Mutations in a minibinder against a SUI1 domain-containing protein

The target is a SUI1 domain-containing protein from seed plants, or possibly one domain of it: MSELDDQIPTAFDPFADANADDSGAGSKEYVHIRVQQRNGRKSLTTVQGLKKEFSYNKILKDVKKEFCCNGTVVQDPELGQVIQLQGDQRKNVSTFLVQAGIVKKDHIKIHGF

The starting design is a minibinder of 91 residues: PSRLEILARRLVALLERALADEPDYQLLIISREALEKARRGDPSARRTVEKLRMGLANFFGADGGYDESEATREARIEGDRLISEMEREVQ

Structure prediction before any mutation:
Amino acid sequence: MSELDDQIPTAFDPFADANADDSGAGSKEYVHIRVQQRNGRKSLTTVQGLKKEFSYNKILKDVKKEFCCNGTVVQDPELGQVIQLQGDQRKNVSTFLVQAGIVKKDHIKIHGF
Amino acid sequence: PSRLEILARRLVALLERALADEPDYQLLIISREALEKARRGDPSARRTVEKLRMGLANFFGADGGYDESEATREARIEGDRLISEMEREVQ
């Protein structure tokens, strides 16, 4: 029952080429915000896909101060630079990036649990 | 000293022990900011206390984990008590 509700997409059908998503990854560049559980109770939020001309260290410093969390920039062999933040910062960091003009709202994908 | 300053001093002491190996952790930095604002009666202390509530949750988690040491559990519980009292002081 809940699966059927989850299959009602947005007004236009982005899934017209969704089956080619892995081959068409370069046609839309998204910032991906994910959360994962670490140590059974602590969450870790990752921000992937920011344009490389931005200063990741300055973004990280501002986010850490605004949301009182720890964080780091890591190098991923496949994804490049990824910002890691302690805690579930999905809503916080998406709002921050949009308000700072770093990413447009419709270019952010927030992945749930 | 105000009650807010007394509570902030205790929270800083608790976090200095819990974060002894991570002196650059933002939670510790913000706790010291709260103490300084409490000392000078800065009305922006309310926002700093709000950030401290977020930071405690970020550091300790909502309800602890399966591998939480007794010392970490005691710090989490005391931190929650202190932040609750500080919140009442700045409302």

All structures and changes in binding described here are computed predictions, not experimental observations.

The site centres on the end of a target helix, Lys64 to Phe67, and the following loop, Cys68 to Asn70. Around it lie target Gln86, Gly87, Gln89 and Asn92, and the stretch from Asn39 to Lys42. The starting binder meets this surface with Tyr25 in a loop, Gln26, Leu27 and Ile30 on helix 2, and Arg47, Lys51, Asn58 and Phe59 on helix 3. Each mutant is made from, and compared with, the best design so far, the incumbent.

1. T72E, on binder helix 4, improves the modelled interface. Neither threonine nor glutamate holds a steady contact with the target here. Elsewhere, the binder's Gln26 backbone gains a hydrogen bond to target Asn70, binder Lys51 gains one to the target's Lys65 backbone, and binder Asn58 replaces Tyr25 in packing against target Gln86. The contacts do not show how the mutation would cause these shifts. It is carried forward.

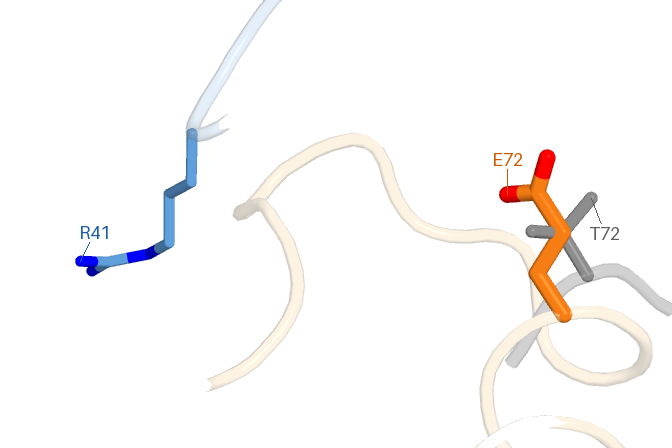
T72E with target Arg41, showing the old side chain in gray, the new one in orange and the target residue in blue. Here and below, any dashes link polar atoms that lie close in one sampled model; only those that persist from model to model count as bonds in the text.

2. L27D, on helix 2, makes the design far less likely to bind, by the model. Binder Leu27 rests against target Cys68, whereas the aspartate mutant cannot be placed reliably on the target. A likely reason is the cost of stripping water from a carboxylate beside a largely nonpolar side chain. Leucine stays.

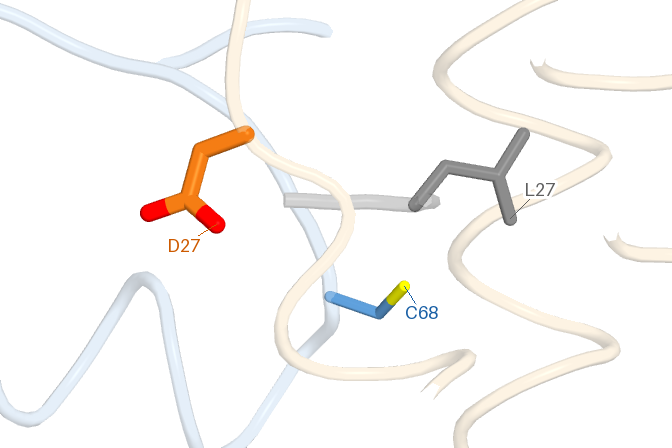
L27D laid onto the incumbent's pose, with target Cys68.

3. With R47L, on helix 3, the modelled interface deteriorates. Binder Arg47 forms a salt bridge with target Glu66, while the shorter, uncharged leucine finds no lasting partner. Binder Asn58 also stops packing against target Gln86, but the lost charge pair is the more direct explanation. Arginine is retained.

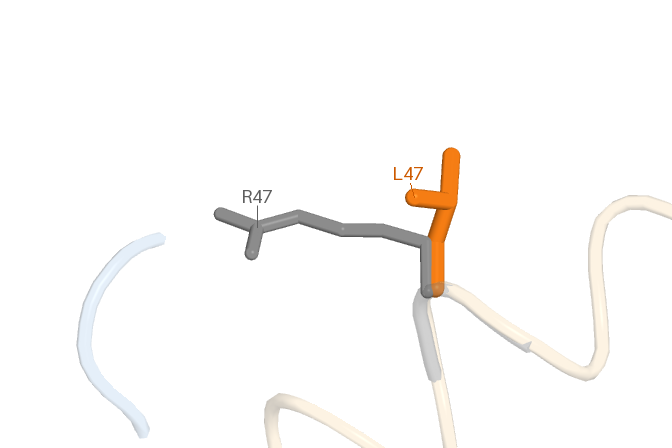
R47L, with the old binder laid onto the new pose.

4. The I30T mutant is more likely to bind, by the model, and becomes the incumbent. From helix 2, isoleucine and threonine both lie against target Cys68, so the contacts do not explain the gain. Threonine keeps the branched shape in a smaller, more polar form, which may suit a partly exposed position.

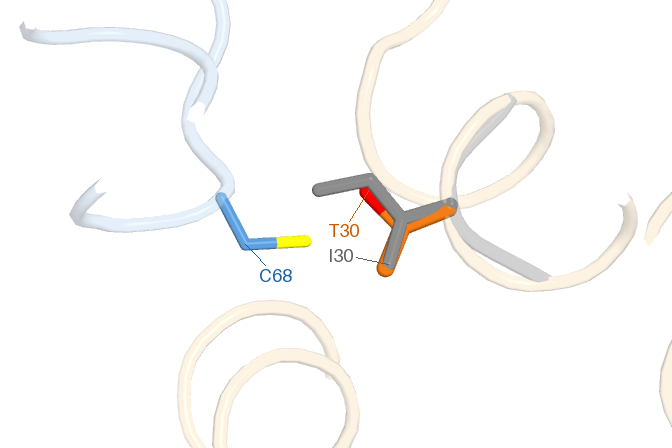
I30T and target Cys68, with the old binder laid onto the new pose.

5. G55M causes the modelled interface to deteriorate sharply. Binder Gly55, on helix 3, just grazes target Cys68, and with methionine there is no dependable arrangement of the complex. Glycine probably leaves room for the helix to approach the target loop, room that a long side chain would take up. The mutation is dropped.

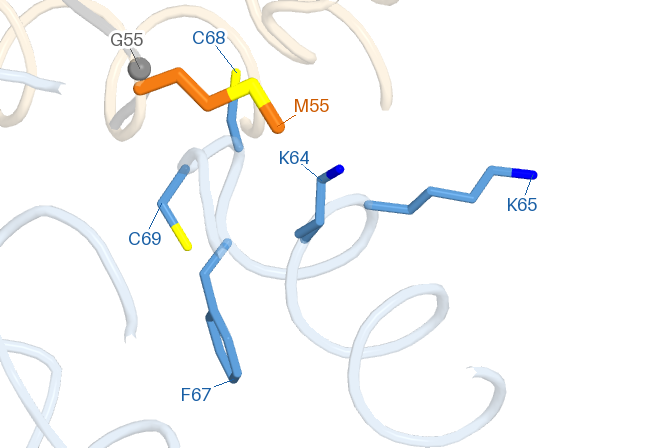
G55M laid onto the incumbent's pose, with target Lys64, Lys65, Phe67, Cys68 and Cys69.

6. F59Q, further along helix 3, improves the modelled interface. In the incumbent, Phe59 only brushes target Lys42 and Gln86. Glutamine hydrogen-bonds to target Asn70 and Gln86, while binder Tyr25 gives up its own bond to Gln86. A flexible amide, able both to donate and to accept hydrogen bonds, seems a better match for this polar patch than a phenyl ring. Gln59 is carried forward.

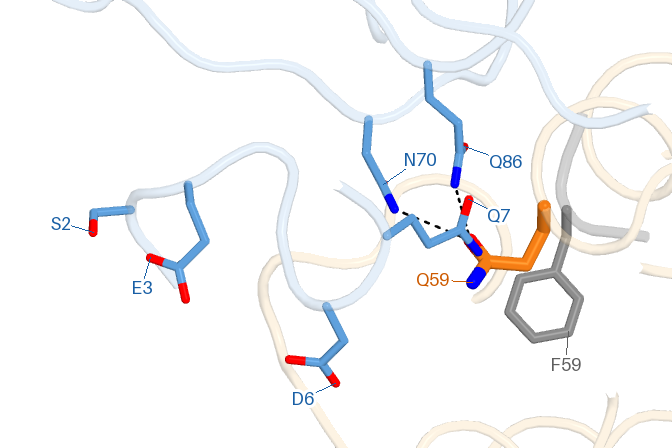
F59Q with target Asn70 and Gln86, along with Ser2, Glu3, Asp6 and Gln7.

7. F60S leaves the design about as likely to bind, by the model. Binder Phe60, on helix 3, skims target Lys42, and serine makes no persistent contact. Binder Tyr25 regains its hydrogen bond to target Gln86, but binder Gln59 loses its bond to Asn70, and binder Asn58 and Asp63 stop packing against target Cys69 and Arg41, respectively. The ring appears dispensable, though the incumbent keeps it.

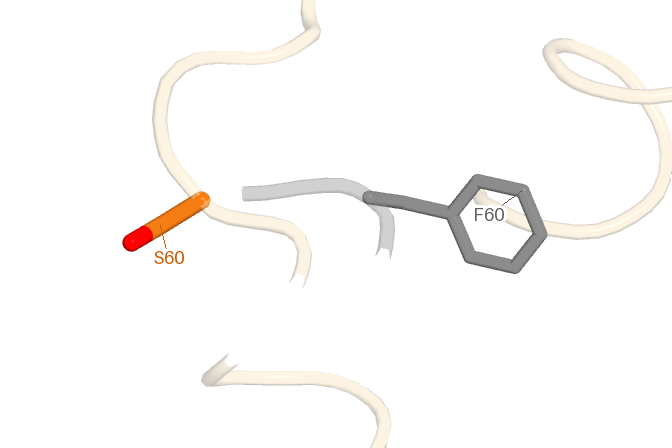
F60S, with the old binder laid onto the new pose.

8. Y25N, in the loop before helix 2, gives a mutant that is much less likely to bind, by the model. Binder Tyr25 now has only a glancing contact with target Asn70, yet asparagine leaves the binder's placement uncertain. Losing so light a contact does not explain so large an effect. Asparagine might favor a different loop conformation, but that is conjecture. The incumbent stands.

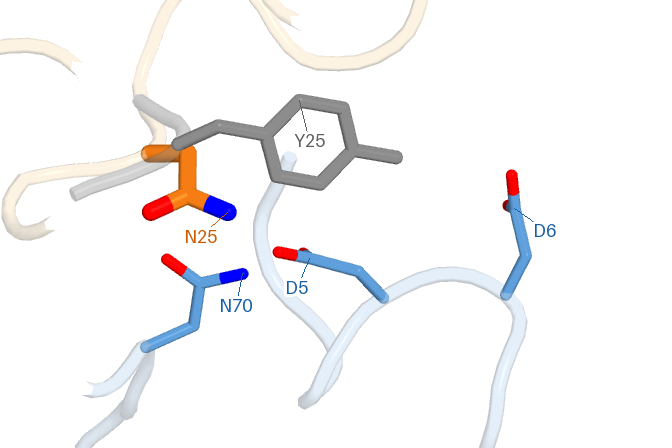
Y25N laid onto the incumbent's pose, with target Asp5, Asp6 and Asn70.

9. After K51R, on helix 3, the modelled interface is essentially as good as before. Like lysine, arginine lies against target Glu66 and forms a salt bridge with it, although the hydrogen bond to the target's Lys65 backbone goes. Either long, positive side chain apparently serves, and binder Lys51 remains.

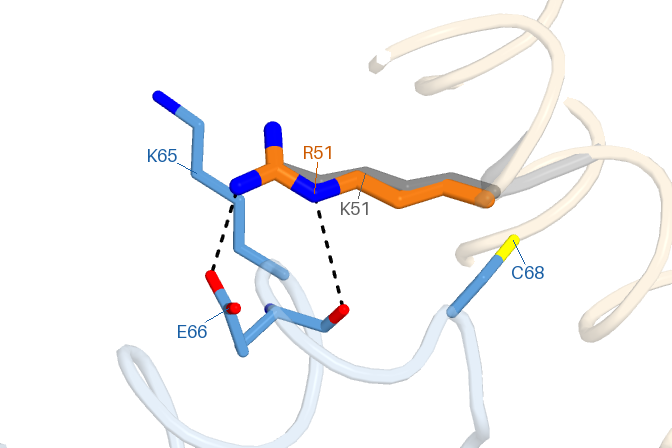
K51R with target Lys65, Glu66 and Cys68.

10. The D63Q mutant is neither more nor less likely to bind, by the model. Binder Asp63, in the loop after helix 3, packs against target Arg41 and pairs with its charge. Glutamine keeps the packing without the salt bridge, and the backbone of binder Gly64 picks up a hydrogen bond to Arg41, which may compensate. Asp63 is kept.

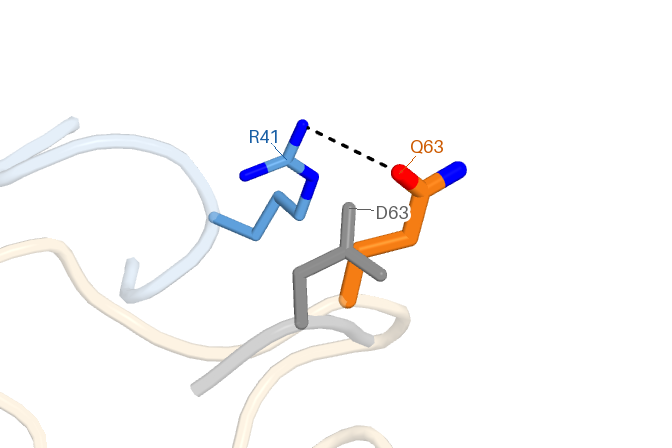
D63Q with target Arg41.

11. E33D, on helix 2, makes no real difference to the quality of the modelled interface. Binder Glu33 scarcely reaches target Lys65, and the shorter aspartate has no steady partner. Binder Asp63 also loses its packing against target Arg41. Position 33 looks peripheral, and the mutation is not adopted.

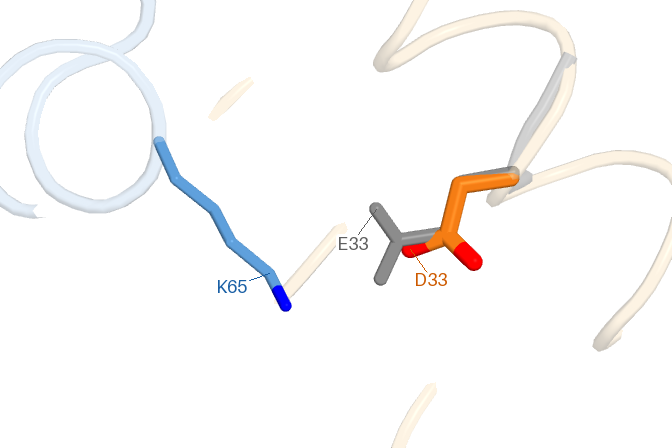
E33D with target Lys65.

12. With D67R, in the loop before helix 4, the design is less likely to bind, by the model. Binder Asp67 lightly touches target Asn39. Arginine settles against target Gly40, but binder Asp63 loses both its packing and its salt bridge with target Arg41. Reversing the charge plausibly sets this loop at odds with the target's basic Arg41 and Lys42. Aspartate stays.

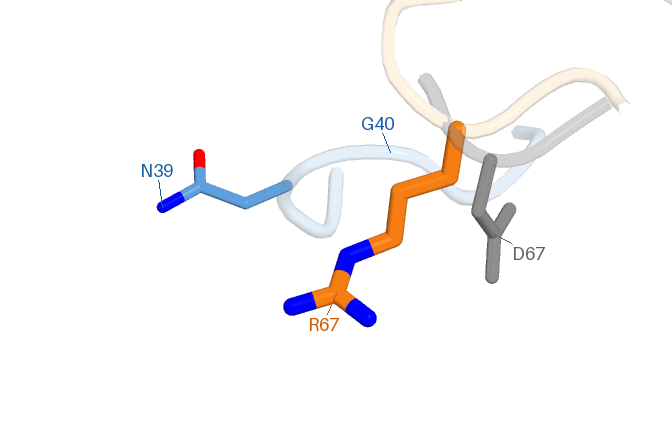
D67R with target Asn39 and Gly40.

13. M54Q, on helix 3, neither improves nor worsens the modelled interface appreciably. Binder Met54 packs against target Phe67, while glutamine only grazes Phe67 and Asn92. Binder Leu27 also loses its packing with target Cys68, and target Gln86 loses its packing with binder Asn58 and its hydrogen bond to Gln59. The contacts do not explain why these losses cost so little. Methionine is retained.

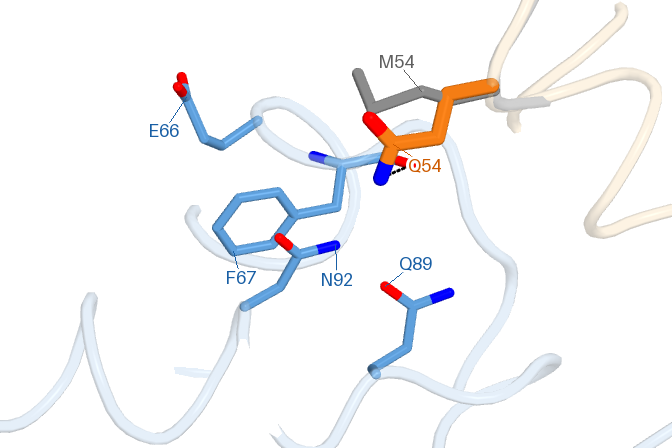
M54Q with target Glu66, Phe67, Gln89 and Asn92.

14. On making N58F, the modelled interface deteriorates severely. From helix 3, binder Asn58 hydrogen-bonds to the target backbone at Phe67 and Cys68 and to target Gln89, while nestling against Cys69 and Gln86. The phenylalanine mutant has no convincing docked position. Its ring cannot make those bonds and is probably too bulky for the space. Asn58 stays.

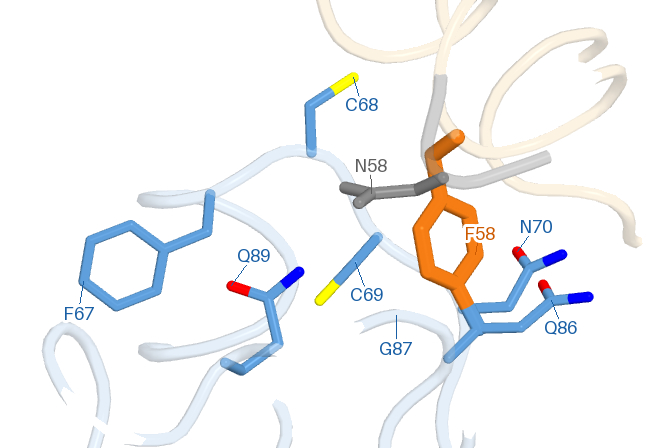
N58F with target Phe67, Cys68, Cys69, Asn70, Gln86, Gly87 and Gln89.

15. Y25H yields a mutant about as likely to bind as the incumbent, by the model. Histidine sits more fully against target Asn70 than tyrosine does, and binder Asp67 gains packing with target Asn39. Meanwhile binder Lys51 loses its salt bridge to target Glu66, and binder Gln59 its hydrogen bond to Asn70. The gains and losses may cancel, and the incumbent is unchanged.

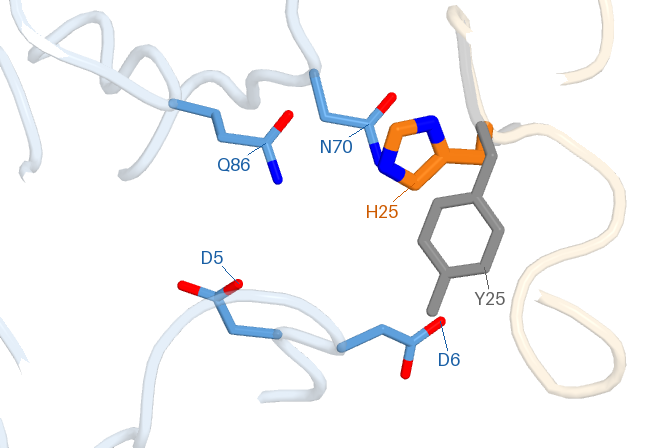
Y25H with target Asp5, Asp6, Asn70 and Gln86.

16. Y25A improves the modelled interface and is carried forward. Alanine, like tyrosine, makes only marginal contact with target Asn70. The new interaction lies elsewhere, a salt bridge from binder Glu72 to target Lys42. A small residue at position 25 may let the binder settle a little differently, and the aromatic ring is evidently not needed.

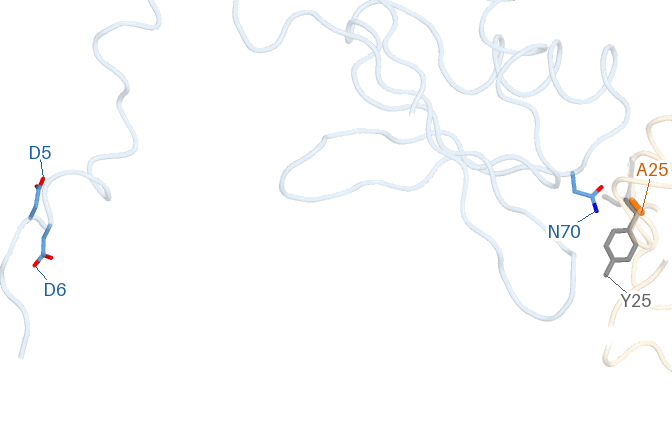
Y25A with target Asp5, Asp6 and Asn70.

17. The Q59Y mutant is less likely to bind, by the model. Tyrosine preserves glutamine's hydrogen bond to target Asn70 and adds packing against Asn70 and Gln86, but the salt bridge between binder Glu72 and target Lys42 disappears. Since phenylalanine also fares worse than glutamine here, a rigid ring may disturb how the binder sits, whatever it adds locally. Gln59 remains.

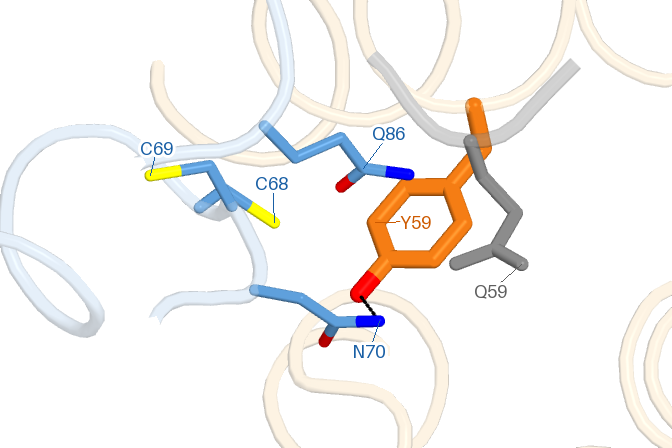
Q59Y with target Cys68, Cys69, Asn70 and Gln86.

18. With A25S, the modelled interface holds about level. Serine brushes target Asn70 just as alanine does, and binder Gln59 loses its hydrogen bond to Asn70 at no evident cost. This fits a preference for small size at binder position 25, with or without a hydroxyl. Alanine is kept.

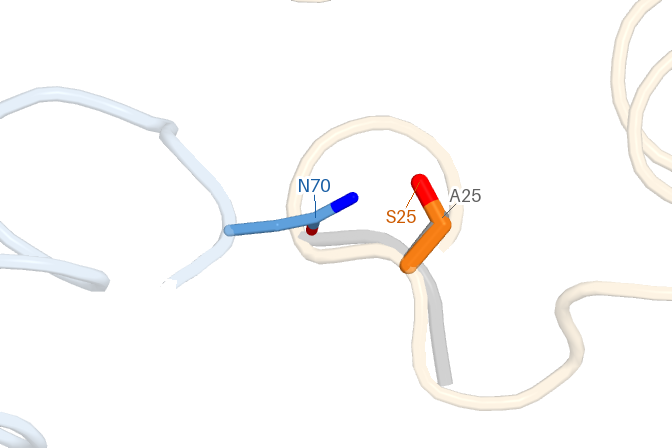
A25S with target Asn70.

The best design of the series carries Y25A, I30T, F59Q and T72E: PSRLEILARRLVALLERALADEPDAQLLITSREALEKARRGDPSARRTVEKLRMGLANQFGADGGYDESEAEREARIEGDRLISEMEREVQ

By the model, it is far more likely to bind than the starting design, and its interface is predicted with confidence.

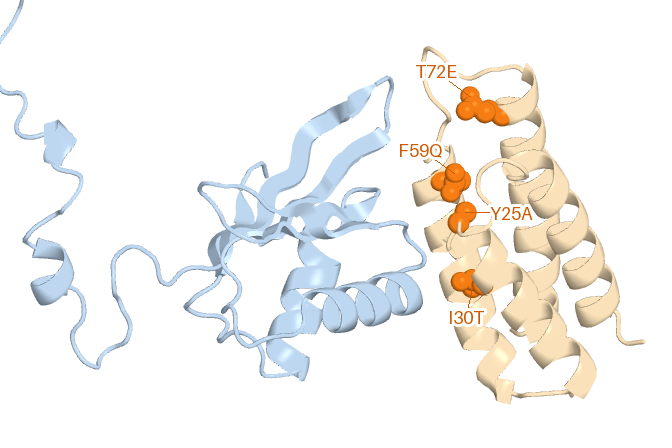
The whole final complex, with the target in pale blue, the binder in pale orange and the side chains that differ from the start as orange spheres.

The predictions favor a binder that fits closely around target Phe67 to Asn70. At the centre, binder Asn58 offers a compact amide to the target backbone and Gln89, and Gly55 appears to provide clearance. Binder Leu27 supplies a nonpolar surface for target Cys68, with threonine preferred to isoleucine beside it at position 30. Binder Gln26 lies across target Lys64, Cys68 and Cys69, and binder Tyr66 against Gly40, but neither is tested by mutation.

On the flanks, the predictions favor complementary charge. Target Glu66 is met by binder Arg47 and by lysine or arginine at 51. Target Arg41 and Lys42 are met by binder Asp63 and Glu72, although glutamine does as well at 63. Near target Asn70, the preferred binder residues are glutamine at 59 and alanine or serine at 25. Binder positions 33, 54 and 60 tolerate the substitutions tried.

The changes to avoid most, by the model, are bulk at binder position 55, an aromatic ring at 58, aspartate at 27 and asparagine at 25. Removing the positive charge at 47, introducing one at 67 or placing a ring at 59 carries a smaller but clear predicted cost.